The target was a transcriptional regulator of the DUF24 family (related to the MarR/PadR families) from Lactobacillaceae.

Target sequence: MVSAYNCDSGCPVQNTLQFISGKWKSVILYHIFKNNVLRFSELQAKLPYVSKRMLAKQLSELETDGIVAKRVYPVIPVKTEYRMTTFGESLRPVIKAIEQWGSEHTDEIGVLANTQIQENH

Starting nanobody sequence: QVQLVESGGGLVRPGGSLRLSCAASGSIFGFSPMGWYRQAPGKQRELVARIGSDGTTRYADSVKGRFTISRDNAKNAVYLQMNSLKPEDTAVYYCNALDSWDWSGEYWGQGTQVTVSS

This is the structural model for those sequences.
């Protein structure tokens, strides 16, 4: 069931969330912002709880939406690198705000997220 | 430096089909995401479909199952196959290419008119 969300004439919040609402997209962007350029393997190492298949899917969607740029090197083994696009860089304040709010409410978030942590064990 | 030229628009009856083409000239975005947007009179431009460098696609809900985006990197072209056209699909359709690793910015074509009416 999807709740109707009524913002008059093009809700900016809804429009923005379409780019970062994927299961891991905001976390992927956080790491790319911190590191400027990351290989797929380096992103996987920072997100060991995300399957390789899911990480690849999230990155492909981010690339398709023009948020991250991808470069594939013709070497063996294949090397793929990611960085922010110019449009994607405009999300830096948004991702920073998410991080800052989380840091400011660590205790409250920790209590509410206990069920999530148990499911990942 | 890069120009995008749309073609294939026209007038068609409801239920009909059209195939839009977008050809890029100049240095090509062989690995850049490309897409189609549309704008009806008095409305904001909206996403129709996008295709990433690896062929991953995204569609607006209003066109899923009816439209198919594809790309041919050897020809520097992107296509939109539009089936089961409805009057609400009437709009100017714009081809777009986005930022790549080696440059930044976005490029838009001039648009091609699609009109669906009885």

All structures and binding outcomes described here were computed, and none was measured.

## Candidate 1

With Leu98→Arg, the binder was predicted to fall far short of its parent, the starting design. Leu98 had only grazed target Asp65 and Gly66. The candidate could not be placed reliably on the target, so the contacts left the loss unexplained.

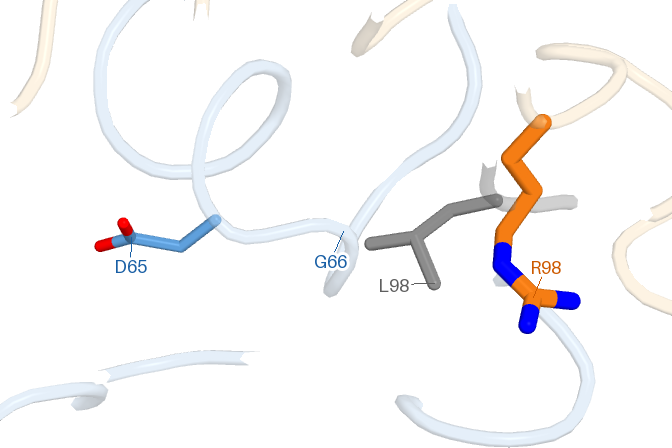
Leu98→Arg near target Asp65 and Gly66, with the old side chain gray, the new one orange and target residues blue. Throughout, dashed lines are the polar contacts of just the one model drawn; the discussion ignores those that don't recur across predictions.

## Candidate 2

Arg50→Val + Gly52→Lys + Thr56→Glu seemed to hurt predicted binding badly. Arg50 had packed against target Thr64 and hydrogen-bonded to its backbone, a bond valine's side chain cannot make. No dependable pose emerged, and any of the changes could have been responsible.

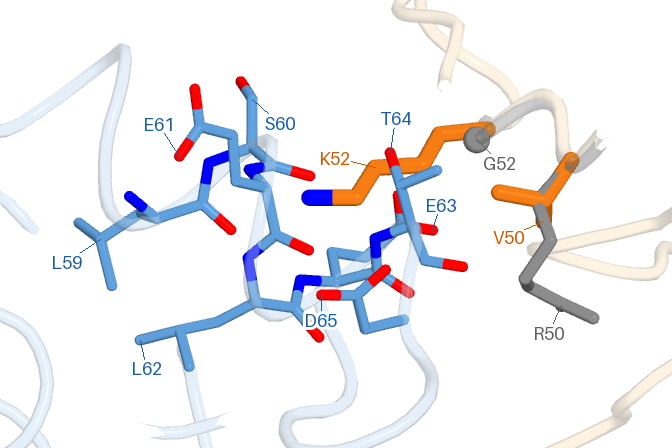
Arg50→Val + Gly52→Lys overlaid on the parent's pose, near target Glu63 and Thr64.

## Candidate 3

Phe31→Lys + Thr56→Met + Asp99→Thr modified the binder next, and its computed affinity fell steeply. Asp99 had touched target Thr85 and hydrogen-bonded to Thr86, while the other two residues made little contact. Losing those bonds may have mattered, but the new placement was uncertain.

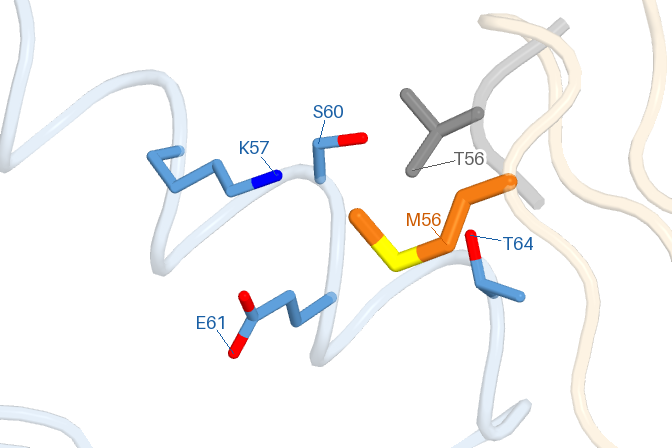
Thr56→Met beside target Ser60 and Thr64.

## Candidate 4

The Pro33→Ser variant had higher predicted affinity than the parent. Proline had rested against target Glu63 and Thr64. Serine, which unlike proline can donate hydrogen bonds, bonded to the Glu63 backbone and still touched Thr64.

The pose also shifted. Binder Ser32 gained contacts with target Glu63 and Ala69, while binder Asp99 let go of target Thr85 and Thr86, so the benefit may have come from the rearrangement as a whole. This candidate became the parent.

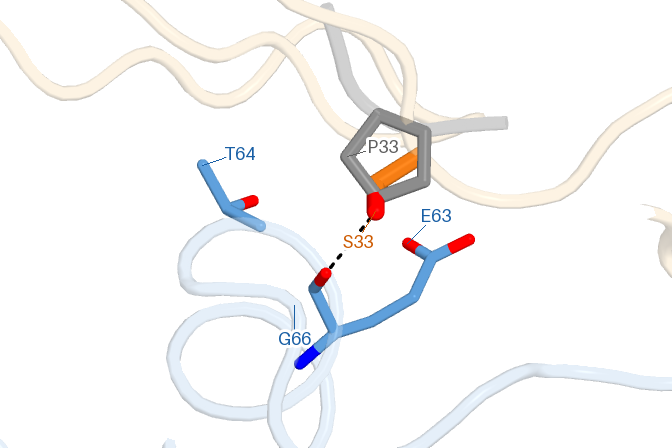
Pro33→Ser beside target Glu63, Thr64 and Gly66.

## Candidate 5

Asp54→Glu + Arg58→Asp made the modelled binder much less sticky toward the target. Asp54 had hydrogen-bonded to target Ser60, and Arg58 had bonded to target Gln18 and formed a salt bridge with Asp65. No trustworthy pose remained, plausibly because reversing the charge turned that attraction into repulsion.

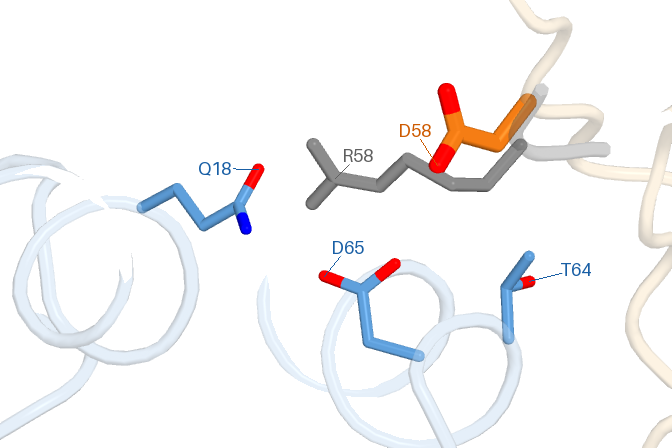
Arg58→Asp near target Gln18 and Asp65.

## Candidate 6

With Ser100→Phe + Trp101→Asp, the binder was predicted to outperform the parent. Ser100 had made little contact, whereas phenylalanine lay across the target's strands at Ala69, Lys70, Arg71, Glu81, Tyr82 and Arg83. Binder Trp101 had covered this patch at the start, but in the parent it sat against target Arg71 and Tyr73. Its replacement formed a salt bridge with Arg71.

Binder Phe29 also gained contact with target Arg71, while binder Trp103 lost a backbone bond to target Arg83. Returning a ring to the patch and pairing opposite charges could both have helped. The two changes were carried forward.

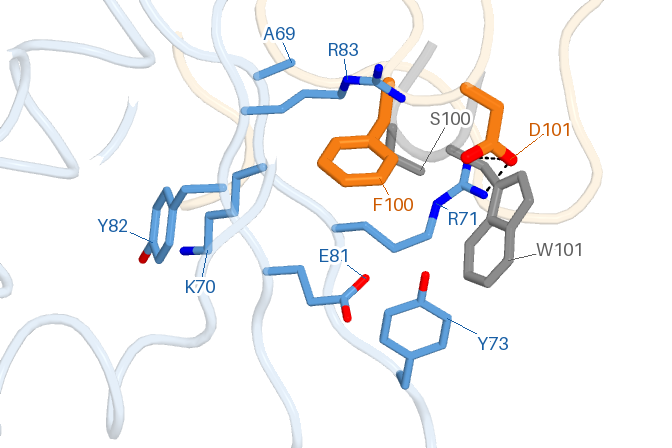
Ser100→Phe + Trp101→Asp with target Ala69, Arg71, Tyr73 and Arg83.

## Candidate 7

Arg50→Phe + Ser53→Lys appeared to damage computed binding severely. Arg50 had contacted target Thr64 and Asp65, and Ser53 had hydrogen-bonded to target Glu63 through both backbone and side chain. The pose became unclear, perhaps because this polar grip on the helix was disturbed.

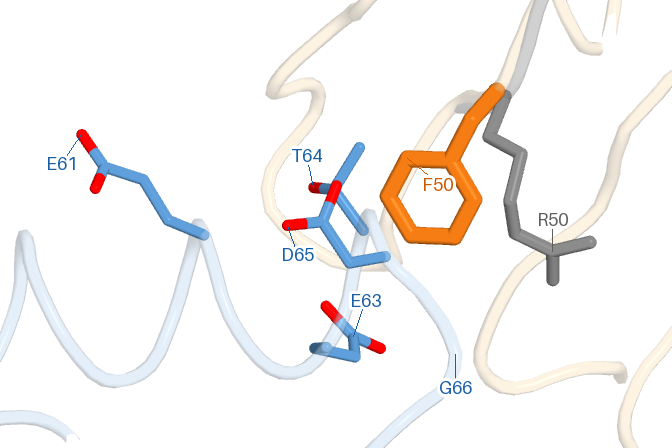
Arg50→Phe overlaid on the parent's pose, near target Thr64 and Asp65.

## Candidate 8

Through Phe29→Ser + Leu98→Arg + Ser104→Pro, the binder's predicted affinity rose. Ser29 gave up phenylalanine's contact with target Arg71. Arg98 kept leucine's packing on target Gly66, reached Thr85 and hydrogen-bonded to Thr86. Pro104 only brushed the target, but binder Trp103 settled against target Thr85, Thr86 and Glu89.

Leu98→Arg alone had fared poorly in the starting design, so its effect probably depended on context, such as the shifted pose or a loop stiffened by proline. No single change could be credited, and all three passed into the new parent.

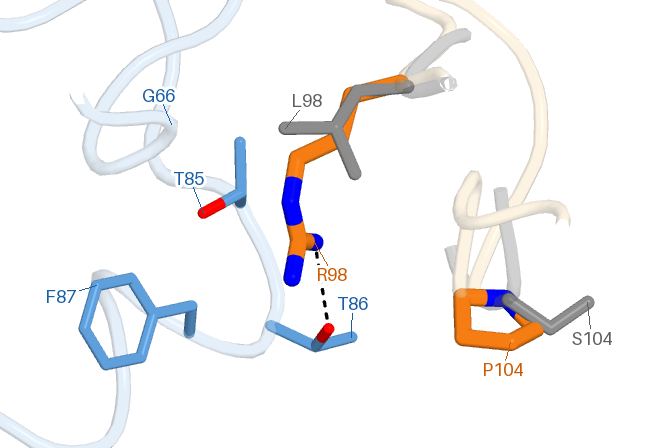
Leu98→Arg + Ser104→Pro near target Gly66, Thr85 and Thr86.

## Candidate 9

The Gly52→Ser variant had far lower computed affinity than the parent. Glycine's backbone had hydrogen-bonded to target Thr64. Serine instead bonded to target Ser60 and pressed against Glu63 and Thr64. Elsewhere, binder Ser33 lost its packing on Thr64, and binder Arg98 and Phe100 lost hydrogen bonds to target Thr86 and Arg83, respectively. Even a small side chain here seemed to unseat other parts of the interface.

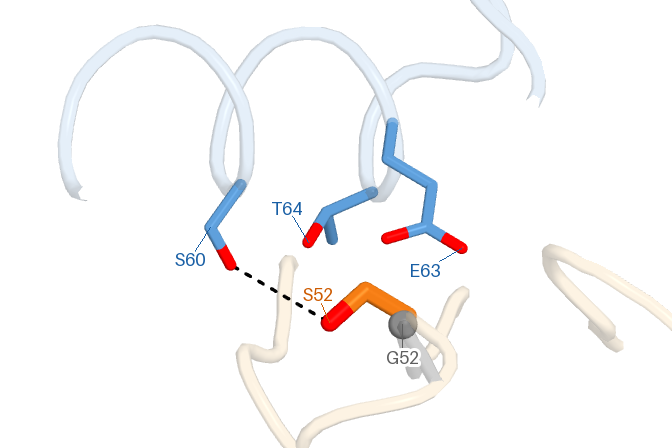
Gly52→Ser beside target Ser60, Glu63 and Thr64.

## Candidate 10

Arg50→Gln + Asp54→Gly left the binder with a much weaker predicted hold on the target. The original residues had hydrogen-bonded to the target's Thr64 backbone and Ser60, respectively. Glutamine has less reach and glycine no side chain, which may explain why no clear pose was found.

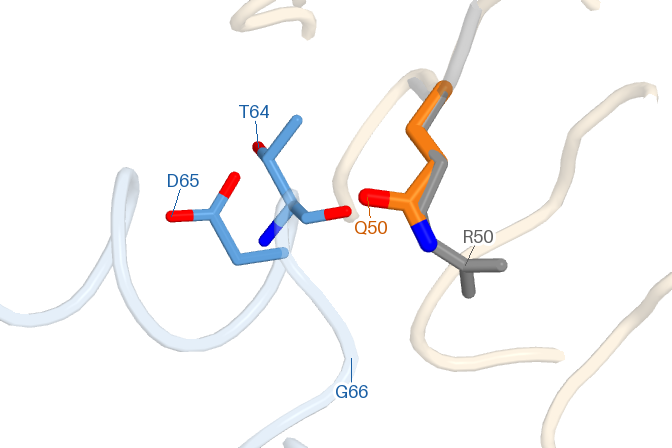
Arg50→Gln overlaid on the parent's pose, near target Thr64 and Asp65.

## Candidate 11

With Ser32→Asn + Ser53→Asn + Phe100→Tyr, the binder was predicted to trail the parent by a wide margin. Both serines had hydrogen-bonded to target Glu63, and Phe100 had covered the strand patch. Each replacement was larger, suggesting crowding, though there was no reliable pose to confirm it.

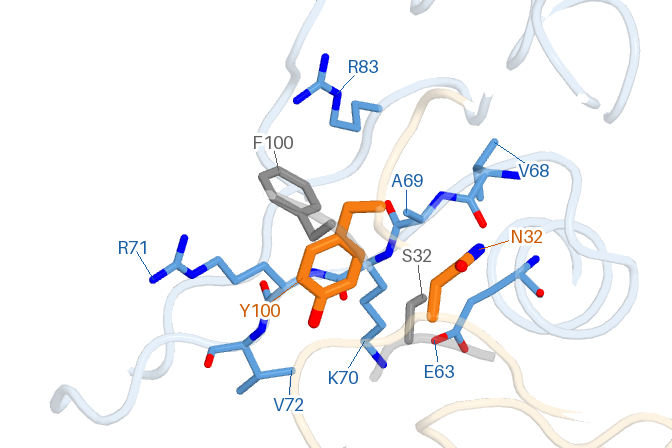
Ser32→Asn + Phe100→Tyr overlaid on the parent's pose, near target Glu63, Ala69 and Arg83.

## Candidate 12

Ser33→Gly + Asp54→Tyr + Asp99→Asn seemed very harmful to modelled binding. Ser33 and Asp54 had hydrogen-bonded to the target's Glu63 backbone and Ser60, while Asp99 now only skimmed target Ala69. That made the first two changes likelier causes, but the new arrangement was unresolved.

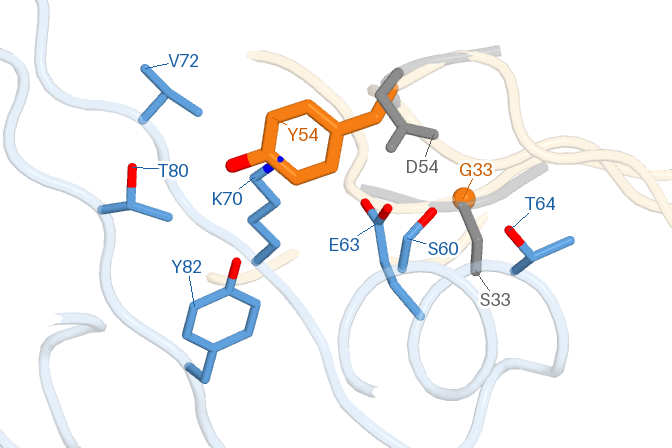
Ser33→Gly + Asp54→Tyr overlaid on the parent's pose, near target Ser60, Glu63 and Thr64.

## Candidate 13

After Ser32→Tyr + Asp54→Pro, expected affinity dropped sharply. Ser32 had linked the target's helix and strand by bonding to Glu63 and the Lys70 backbone. Tyrosine may not have fitted there, and proline could not reproduce aspartate's bond to target Ser60. The candidate had no convincing placement.

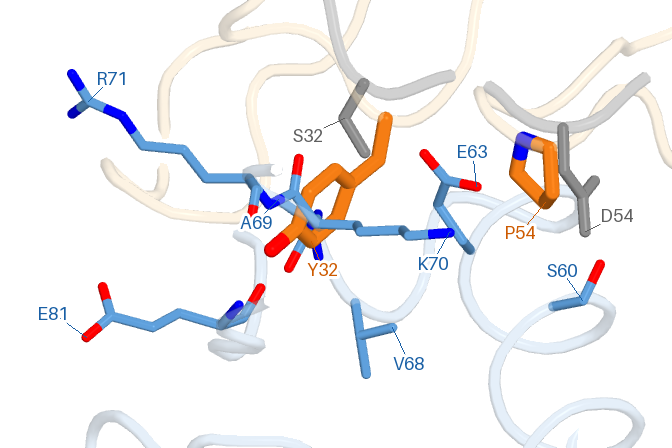
Ser32→Tyr + Asp54→Pro overlaid on the parent's pose, near target Ser60, Glu63 and Lys70.

## Candidate 14

For Ser53→Gly, predicted affinity was far below the parent's. This change alone was enough to put the pose in doubt. It removed the hydroxyl that had bonded to target Glu63, and glycine's flexibility may also have loosened the backbone bond to that residue.

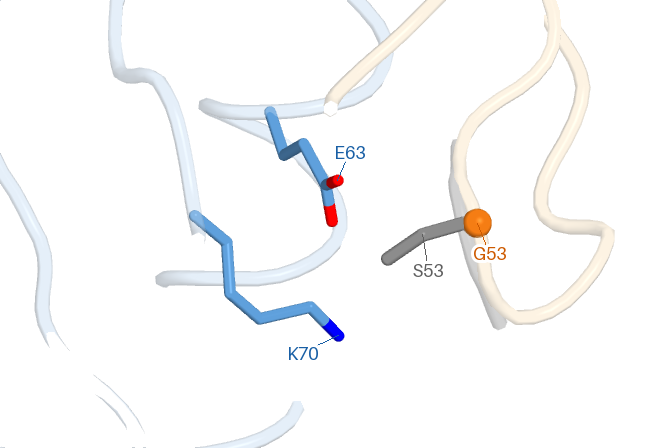
Ser53→Gly near target Glu63 and Lys70.

## Candidate 15

Arg50→Ala + Thr56→Glu rendered the modelled binder far less sticky. Alanine still touched target Thr64 but lost the bond to its backbone and the contact with Asp65. Glu56 lost threonine's bond to target Ser60 and sat near target Glu61, where like charges probably repelled. Binder Pro104 gained a backbone bond to target Thr86, but binder Ser33, Gly52 and Arg98 all lost contacts.

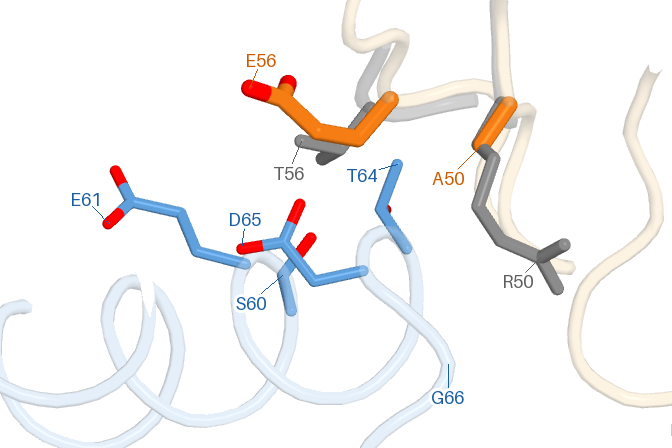
Arg50→Ala + Thr56→Glu beside target Ser60, Glu61, Thr64 and Asp65.

## Candidate 16

With Thr56→Ile + Asp101→Asn, the binder was predicted to perform much worse than the parent. Isoleucine kept the backbone bond to target Thr64 but lost the packing there and the bond to Ser60. Neutral Asn101 gave up the salt bridge with target Arg71, and binder Ser33 slipped off target Thr64. Similar shapes apparently could not make up for the missing hydroxyl, the missing charge, or both.

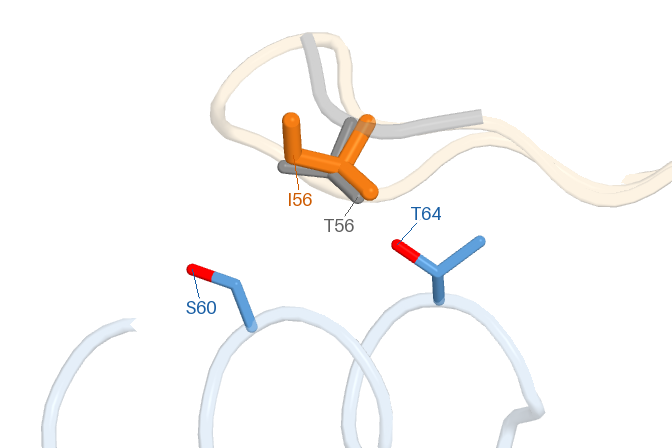
Thr56→Ile beside target Ser60 and Thr64.

## Candidate 17

Gly52→Arg appeared to weaken computed binding greatly. Glycine had sat close enough to bond to target Thr64 through its backbone, and arginine yielded no credible pose. Together with the serine result, this suggested there was little room for a side chain.

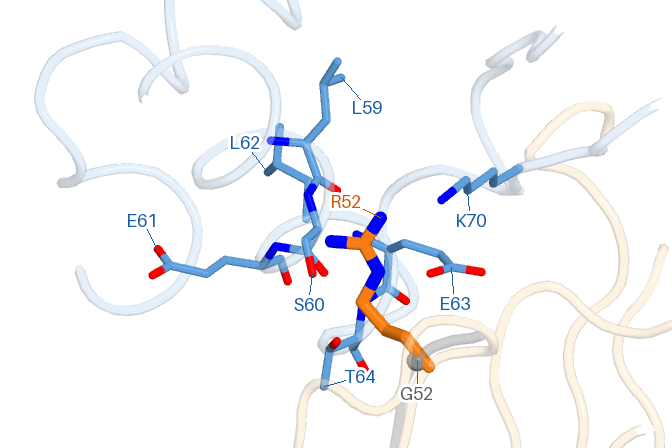
Gly52→Arg overlaid on the parent's pose, near target Ser60, Glu63 and Thr64.

## What the predictions favored

Candidate 8 was the best design, with far stronger predicted binding than the start and a confidently modelled interface. It carried Phe29→Ser + Pro33→Ser + Leu98→Arg + Ser100→Phe + Trp101→Asp + Ser104→Pro.

Final sequence: QVQLVESGGGLVRPGGSLRLSCAASGSISGFSSMGWYRQAPGKQRELVARIGSDGTTRYADSVKGRFTISRDNAKNAVYLQMNSLKPEDTAVYYCNARDFDDWPGEYWGQGTQVTVSS

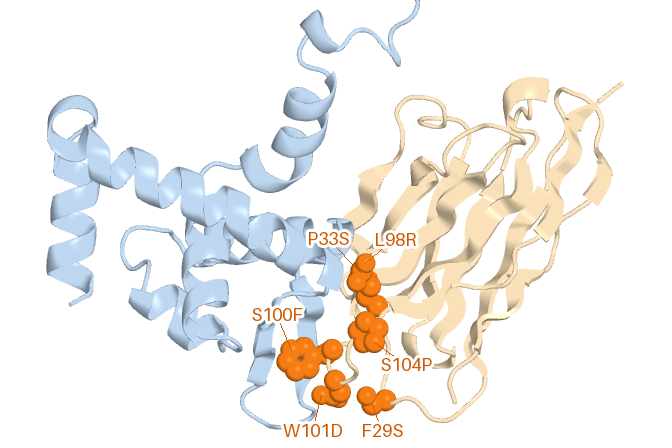
The final complex, with the target pale blue, the binder pale orange and side chains that differ from the start as orange spheres.

Along the target helix from Ser60 to Asp65, the predictions favored small hydrogen-bonding residues in the binder's CDR1 and CDR2 loops: serines at 32, 33 and 53 around target Glu63, and Asp54 and Thr56 toward target Ser60. Binder Gly52 lay close to the helix, while the long Arg50 and Arg58 reached target Thr64 and Asp65. Single changes supported Ser33, Gly52 and Ser53; the other preferences were inferred from combined changes and contacts.

In CDR3, they favored an aromatic Phe100 on the target's strands, an acidic Asp101 against target Arg71, and Arg98 and Trp103 near target Thr85 and Thr86, although Arg98 was accepted only alongside other changes. They disfavored adding a side chain at binder position 52 or removing the one at 53, as well as combinations that enlarged Ser32, replaced Arg50 or Asp54, or put acidic residues at 56 or 58 beside this already acidic helix.